# Side-chain substitutions in a minibinder against a restriction endonuclease S subunit

The starting design was a 64-residue minibinder of three helices, lying across a helical face and adjoining loops of restriction endonuclease subunit S from Bacteroidales.

Target sequence: MIYNEYGNNIIEYIGHYTQLPDGWTFCRLDQIIGYEQSTAYIVESTAYDDSYSTPVLTAGKSFIIGYTNEATGIYSNLPCIIFDDFTTDSKLVDFPFKVKSSAMKILKVHKDIEVDYVAMFMSITKLVGDTHKRYWISEYSKLEIPIPSKAEQKRIIHAIHGIFTQLDLIMESL

Starting binder sequence: DEYYKLLMQAILIYAMVLHIIAEEEGYTEEEKEEKFDNIVISLAKMTVEELKKAIEAGEKFLSQ

Folding the sequences together gives this model.
């Protein structure tokens, strides 16, 4: 528990440990992630059509909310993580897009850290509170992530992707 | 999905637990990889309730 262990907010966060394995370290997310406001990439029109080519995203449970034919303001510096500054939901994105609103932050992970590893950590880390506020600058970016070697990051991500693929195949066959 | 999130969390925790045990016991890289694969499979067979208990136990190990 980093934030408000003694307050009104409930934090779903991998815990603070008194020890890490040799070769692992804690980094704050703002030490390995740069962020960009989404203002330039917000759709002007909600007249979506499935025949259009550019997806419009949220970081919430409705990932792609529609498609637009707008030709400007398409984000393409990929891969990136989109982050909802109010809910702390996030998604890894590897295709060009526009966004629905200014609630979205666009995050770029440092080139020496696996983006999938950071996306995994963020997917299990949510700040939930009784007040609505923009979280990135004030709280979320200050959370610490345990960072192993790049080889170990890849090993962990490979294991997660592999077992999730098996679970998804089983669920679809039922 | 709550199950998949708990499973990811457990995998991360037990990657760290295994790393510490491997150094204490002197496992080779091949032994570590085999044990990690088995841990991942074992975690994936757990219920939500079992995963929560495994996470708690792993966090206690990392806090000693």
């Amino acid at each position: 528990m980093i934030y408000n262990e003694y307050g009104n907010n409930i934090i779903e966060y991998i815990g603070h440990y008194t020890q890490l394995p040799d070769g692992w370290t804690f980094c704050r997310l703002d030490q390995i992630i740069g962020y960009e406001q989404s203002t330039a990439y917000i759709v002007e029109s909600t007249a979506y059509d499935d025949s259009y080519s550019t997806p419009v995203l949220t970081a919430g449970k409705s990932f792609i909310i529609g498609y637009t034919n707008e030709a400007t303001g398409i984000y393409s510096n990929l891969p990136c993580i989109i982050f909802d500054d109010f809910t702390t939901d996030s998604k890894l994105v590897d295709f060009p897009f526009k966004v629905k609103s200014s609630a979205m932050k666009i995050l770029k992970v440092h080139k020496d850290i696996e983006v999938d590893y950071v996306a995994m950590f963020m997917s299990i880390t949510k700040l939930v509170g009784d007040t609505h506020k923009r979280y990135w600058i004030s709280e979320y970016s200050k959370l610490e992530i345990p960072i192993p070697s790049k080889a170990e990051q890849k090993r962990i991500i490979h294991a997660i992707h592999g077992i999730f693929t098996q679970l998804d195949l089983i669920m679809e066959s039922l | 999905d709550e199950y998949y999130k708990l499973l990811m969390q457990a995998i991360l925790i037990y990657a760290m637990v295994l790393h510490i045990i491997a150094e204490e016991e002197g496992y080779t890289e091949e032994e570590k990889e085999e044990k990690f694969d088995n841990i991942v499979i074992s975690l994936a067979k757990m219920t939500v309730e079992e995963l929560k208990k495994a996470i708690e136990a792993g966090e206690k190990f990392l806090s000693q």

Helix 1 ran along the site, with binder M8 among target M120, I124, I160 and F164, and binder L12 and M16 against target W24. Helix 2 leaned on the target helix bearing R155 and I163, while helix 3 met the target loop from Y17 to Q19. All structures and binding effects here were computed and would need confirming by experiment. Each step modified the best design so far, called the template.

## Step 1: K5->T

Our model estimated that K5->T did not appreciably change binding. On helix 1, the lysine had only grazed target S123 and I124. Threonine settled against I124, but the closer contact brought no evident benefit, and the starting design remained the template.

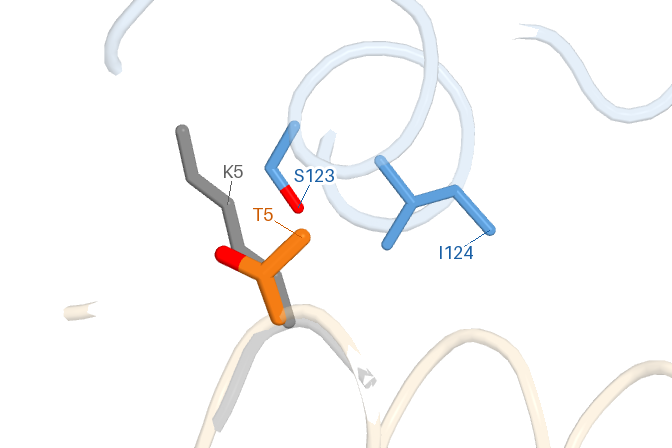
K5->T beside target S123 and I124, with the old side chain in gray, the new one in orange and target residues in blue. Only one of the repeated predictions is pictured each time, with dashes for its possible hydrogen bonds; some don't hold up in repeat predictions, and the text doesn't count them.

## Step 2: L7->M

With L7->M, predicted binding came out far weaker than for the template. Leucine on helix 1 had rested on target F164, and methionine kept that contact while adding target I163. The contacts did not explain the loss, though ordering a more flexible side chain may have carried a cost. Leucine stayed.

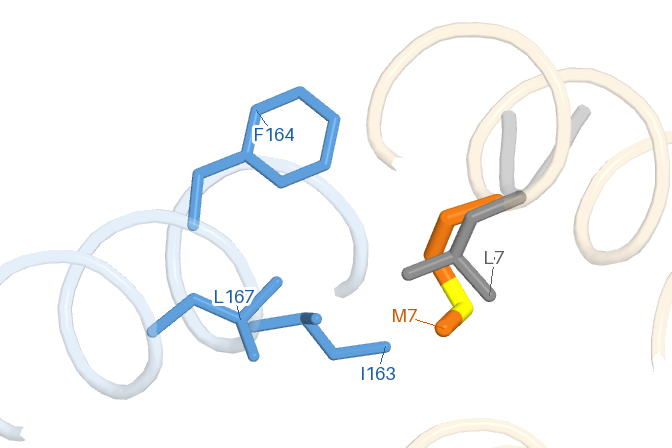
L7->M with target I163, F164 and L167.

## Step 3: Y4->R

Introduced into the template, Y4->R produced a computed gain in binding. Near the start of helix 1, tyrosine had lain against target F164 and L167 and hydrogen-bonded to D168. Arginine gave up L167, kept F164 and formed a salt bridge with D168. It probably suited this spot because its aliphatic stem could cover the ring while its charged tip met the carboxylate. This variant became the template.

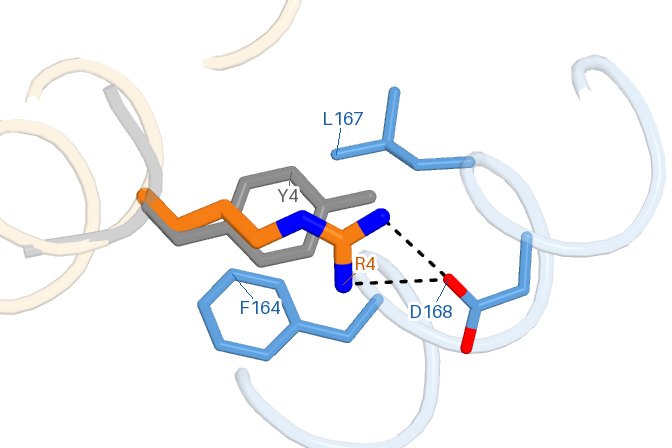
Y4->R with target F164, L167 and D168.

## Step 4: E29->K

E29->K was expected to leave binding much as it was. The glutamate on helix 2 had only skimmed target R155, and lysine found no stable partner. The position seemed too peripheral for a charge reversal to matter, and E29 was retained.

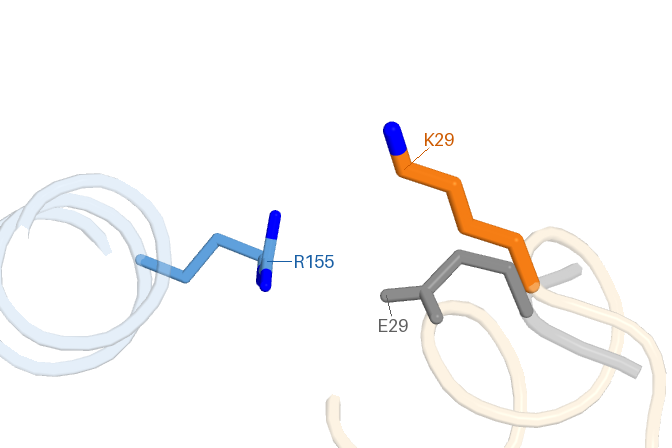
E29->K near target R155.

## Step 5: F36->L

The F36->L variant was predicted to bind more weakly than the template. Phenylalanine on helix 2 had covered target I156 and A159, and leucine reached both of these as well as R155. Since those partners survived, the difference may have lain in how fully the broad ring covered the target helix. F36 was kept.

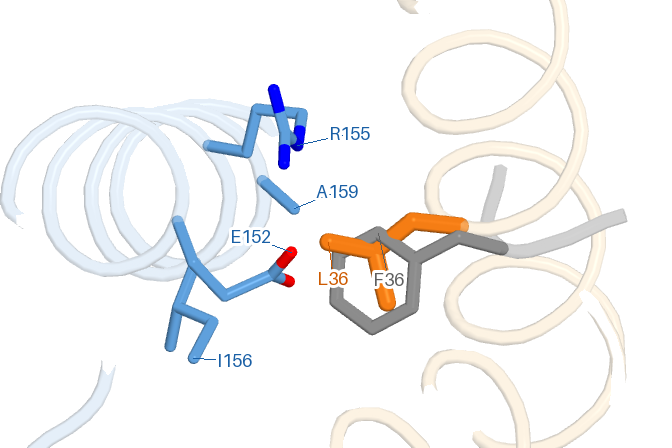
F36->L with target E152, R155, I156 and A159.

## Step 6: M8->L

Our model estimated that M8->L greatly diminished binding. Leucine touched the same hydrophobic cluster as methionine: target M120, I124, I160 and F164. Farther along helix 1, however, binder Q9 lost target I124, and binder H19 lost its hydrogen bond to target W24. The branched side chain may have fitted poorly enough to disturb the seating of the helix. The template was unchanged.

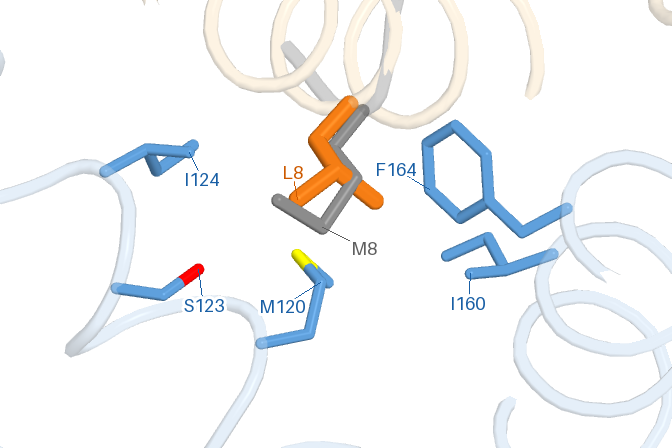
M8->L among target M120, S123, I124, I160 and F164.

## Step 7: M16->S/I20->M

With M16->S/I20->M, modelled binding came out far weaker than for the template. In the template's helix 1, M16 had nestled among target I14, P21, W24 and P146, with binder I20 also against P21. The variant could not be placed reliably on the target, so its contacts were unknown. Replacing methionine with a small polar residue plausibly emptied a hydrophobic pocket, but the effects of the two substitutions could not be separated. Neither was kept.

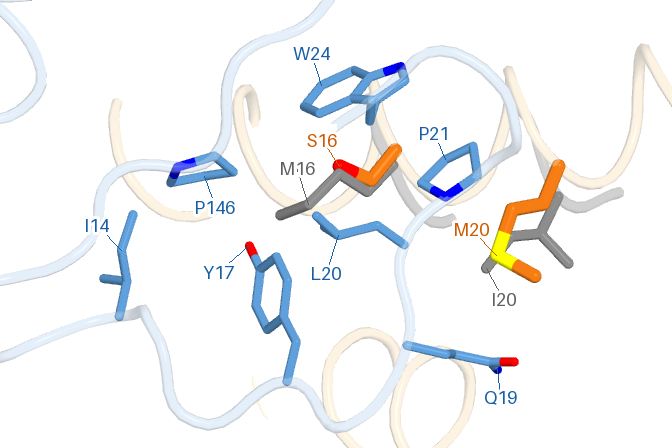
M16->S/I20->M with target residues including I14, P21, W24 and P146.

## Step 8: R4->Q

Introduced into the template, R4->Q produced a loss in predicted binding. Glutamine still lay against target F164 but, being neutral, could not preserve the salt bridge to target D168. With both tyrosine and glutamine falling below arginine, charge pairing looked the likeliest source of its advantage. R4 stayed.

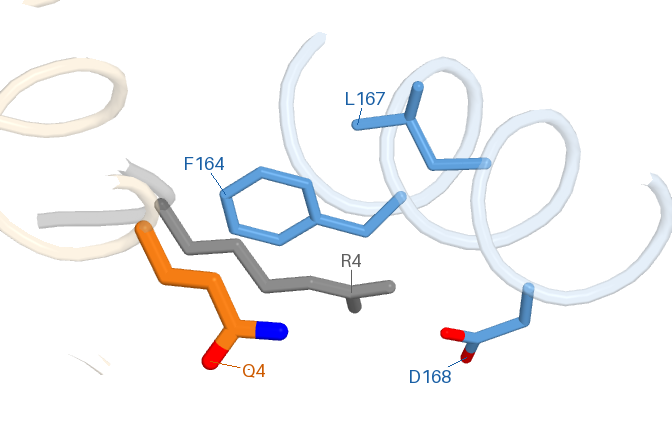
R4->Q with target F164, L167 and D168.

## Step 9: M16->Q

M16->Q was expected to weaken binding. Glutamine held on to target P21 and W24 but lost methionine's contacts with I14 and P146. The two side chains have similar reach, which suggested that the polar amide was a poor match for this nonpolar pocket. Methionine was retained.

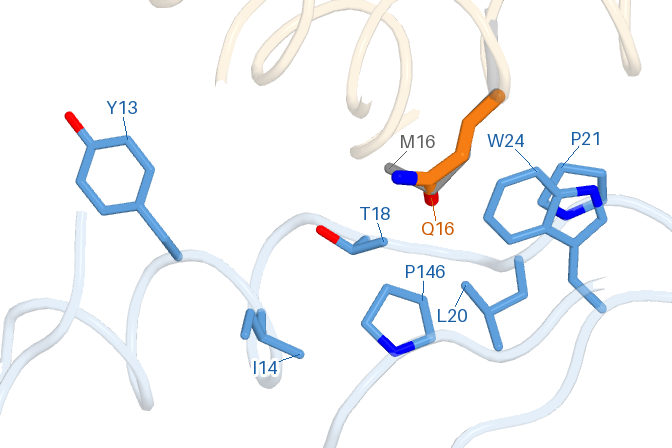
M16->Q with target residues including I14, P21, W24 and P146.

## Step 10: M16->F

The M16->F variant was predicted to bind far more weakly than the template. The ring kept target W24 and P146 and reached F26, but left I14 and P21, while binder L12 also came away from W24. Hydrophobicity alone was apparently insufficient, and the pocket seemed to need methionine's slender, adaptable shape as well. The substitution was dropped.

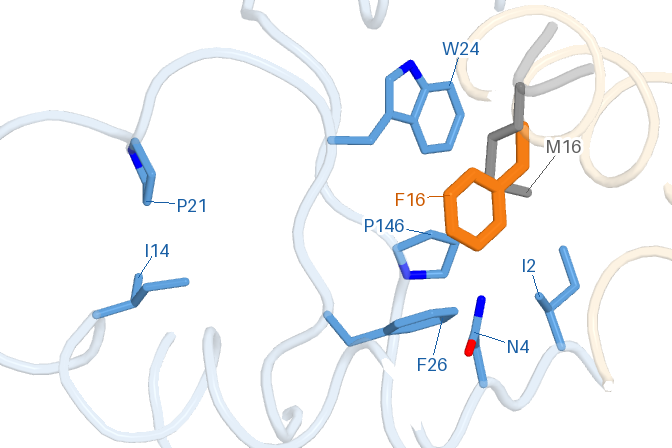
M16->F with target residues including I14, P21, W24, F26 and P146.

## Step 11: M8->E

Our model estimated that M8->E sharply diminished binding. Glutamate remained against target M120, I160 and F164, lost I124 and hydrogen-bonded to S123. That bond probably could not repay the cost of stripping water from a carboxylate in such oily surroundings. Taken with the leucine result, this suggested that both shape and nonpolar character mattered, and M8 stayed.

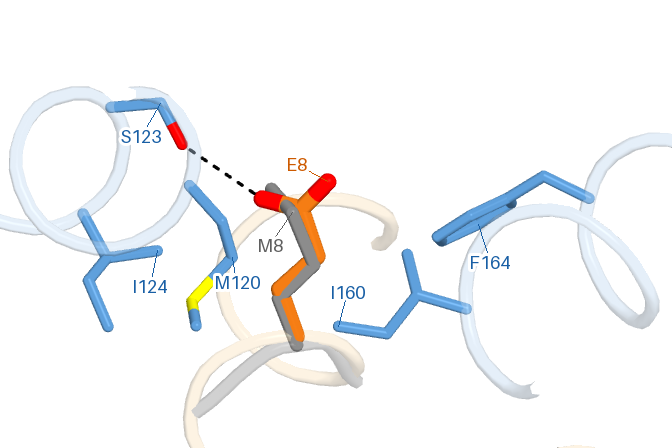
M8->E among target M120, S123, I124, I160 and F164.

## Step 12: L62->F

With L62->F, computed binding came out much weaker than for the template. Near the end of helix 3, the template's leucine had rested on target T18. Phenylalanine lay against target Y17 and Q19 instead, with backbone hydrogen bonding to T18. These apparently useful contacts did not account for the loss, although the larger ring may have been awkward to accommodate beside the loop. L62 was kept.

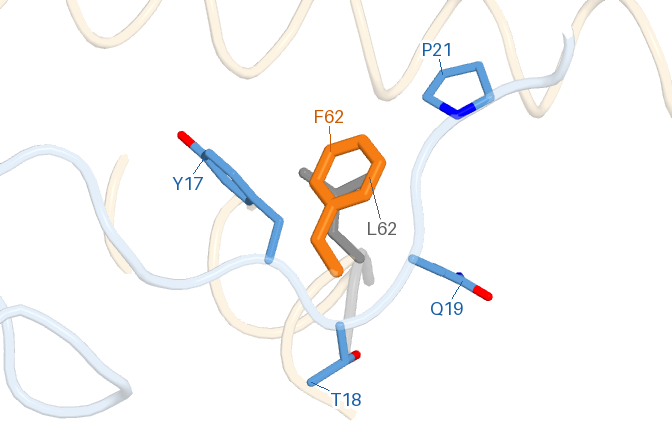
L62->F with target Y17, T18, Q19 and P21.

## Step 13: E23->K/S63->N

Introduced into the template, E23->K/S63->N produced a gain in predicted binding. On helix 1, E23 had hydrogen-bonded to the backbone of target D22, but held its negative charge close to that residue's carboxylate. Lysine replaced this arrangement with a salt bridge.

On helix 3, S63 had scarcely reached target Y17, whereas asparagine lay against it and hydrogen-bonded with target T18. Nearby, binder E59 gained a hydrogen bond to Y17, and binder F61 a backbone hydrogen bond to target Q19. Either the charge reversal or the closer fit to the loop could have helped, but neither substitution was tested alone. Both entered the template.

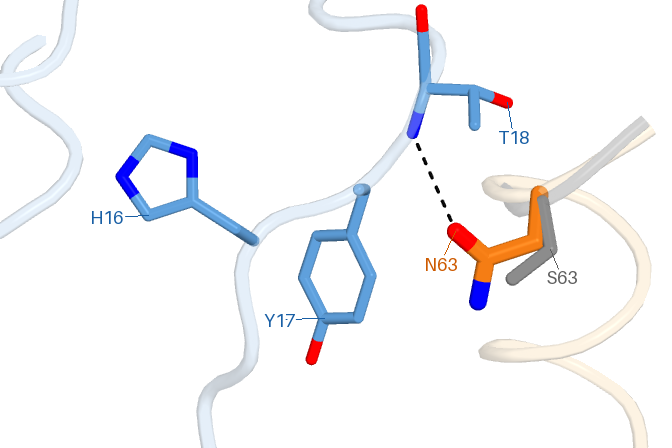
S63->N with target H16, Y17 and T18.

## Step 14: L7->V/E59->A

L7->V/E59->A was expected to leave binding about where it was. Valine on helix 1 kept target F164 and added I163, while alanine on helix 3 still touched target Y17 but lost the hydrogen bond. Both changes may have been harmless, or their effects may have cancelled. Methionine at position 7 had also reached I163, so that contact was no sure sign of improvement. The pair was not carried forward.

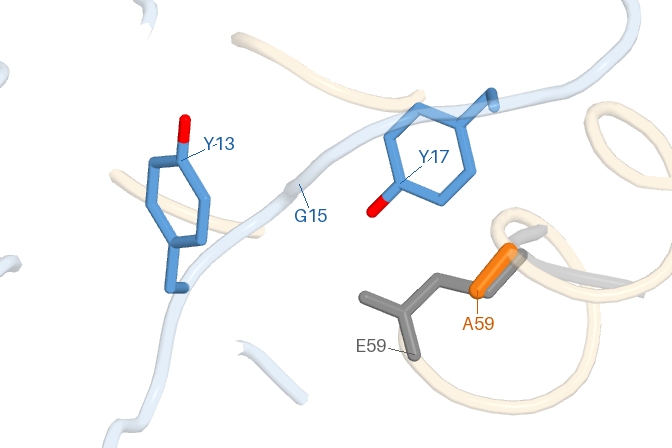
E59->A with target Y13, G15 and Y17.

## Step 15: A44->G

The A44->G variant was predicted to bind on a par with the template. Removing the methyl group from helix 2 left only a glancing contact with target I163, where alanine had sat. Binder L7 picked up I163 and binder Y3 reached target L167, perhaps compensating. Alanine remained in the template.

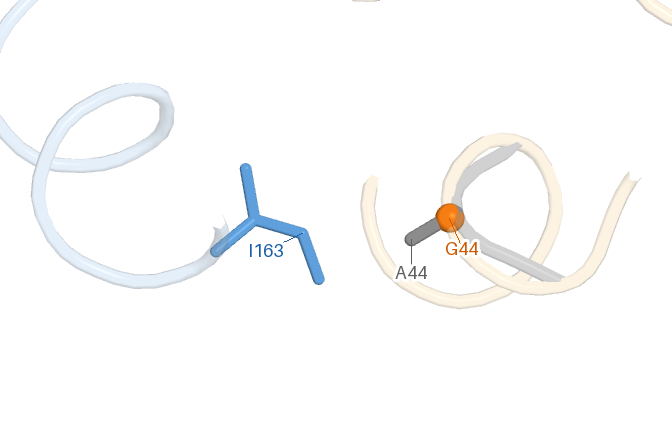
A44->G beside target I163.

## Step 16: H19->S

Our model estimated that H19->S boosted binding. Histidine on helix 1 had contacted target P21 and E152 and hydrogen-bonded to W24, whereas serine kept only P21. Meanwhile, binder K32 formed a salt bridge with target E152, and binder I20 reached target L20. The benefit may therefore have been indirect, with the smaller side chain making room for its neighbours. The substitution was kept.

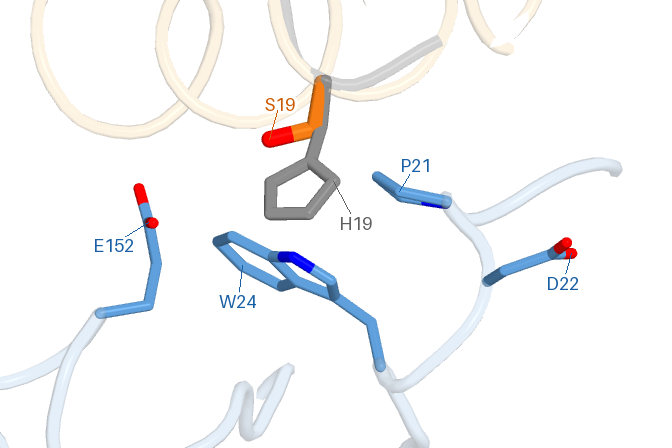
H19->S with target P21, D22, W24 and E152.

## The design carrying Y4->R/H19->S/E23->K/S63->N

The best design came from step 16 and combined Y4->R/H19->S/E23->K/S63->N. Its predicted binding was far better than that of the starting design, and its interface was modelled with confidence.

Final binder sequence: DEYRKLLMQAILIYAMVLSIIAKEEGYTEEEKEEKFDNIVISLAKMTVEELKKAIEAGEKFLNQ

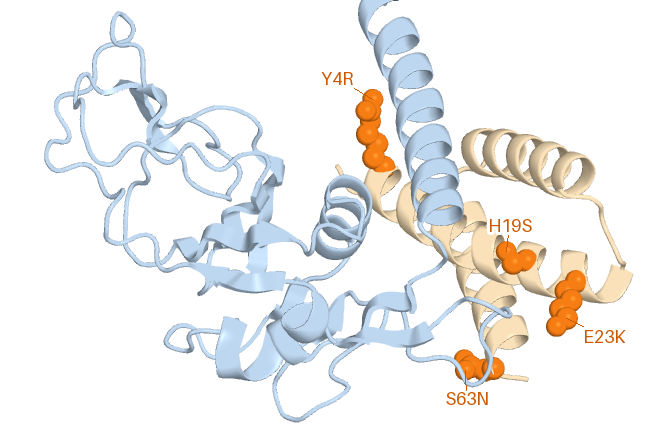
The whole final complex, with the target in pale blue, the binder in pale orange and the side chains changed by Y4->R/H19->S/E23->K/S63->N as orange spheres.

## What this target wanted from a binder

The predictions favored a closely fitted hydrophobic centre on helix 1, with methionine at binder position 8 against target M120, I124, I160 and F164, and methionine at position 16 against target P21, W24 and P146. Binder L12 sat between them but was never varied. On the flanking helices, phenylalanine was preferred at position 36, over target I156 and A159, and leucine at position 62, beside the target loop from Y17 to Q19.

Around that centre, the predictions favored positive side chains facing target acids: binder R4 with D168, K23 with D22 and K32 with E152. The case for R4 was the most direct. K23 was supported only together with the loop-binding N63, and the K32 bridge appeared when position 19 became a small serine.

The changes to avoid were leucine or glutamate at binder position 8, glutamine or phenylalanine at 16, the M16->S/I20->M pair, methionine at 7, leucine at 36, phenylalanine at 62 and loss of the charge at 4. The substitutions tried at positions 5, 29 and 44 made little difference. Overall, the predictions favored preserving the shapes in the hydrophobic centre and matching the charges around its edge.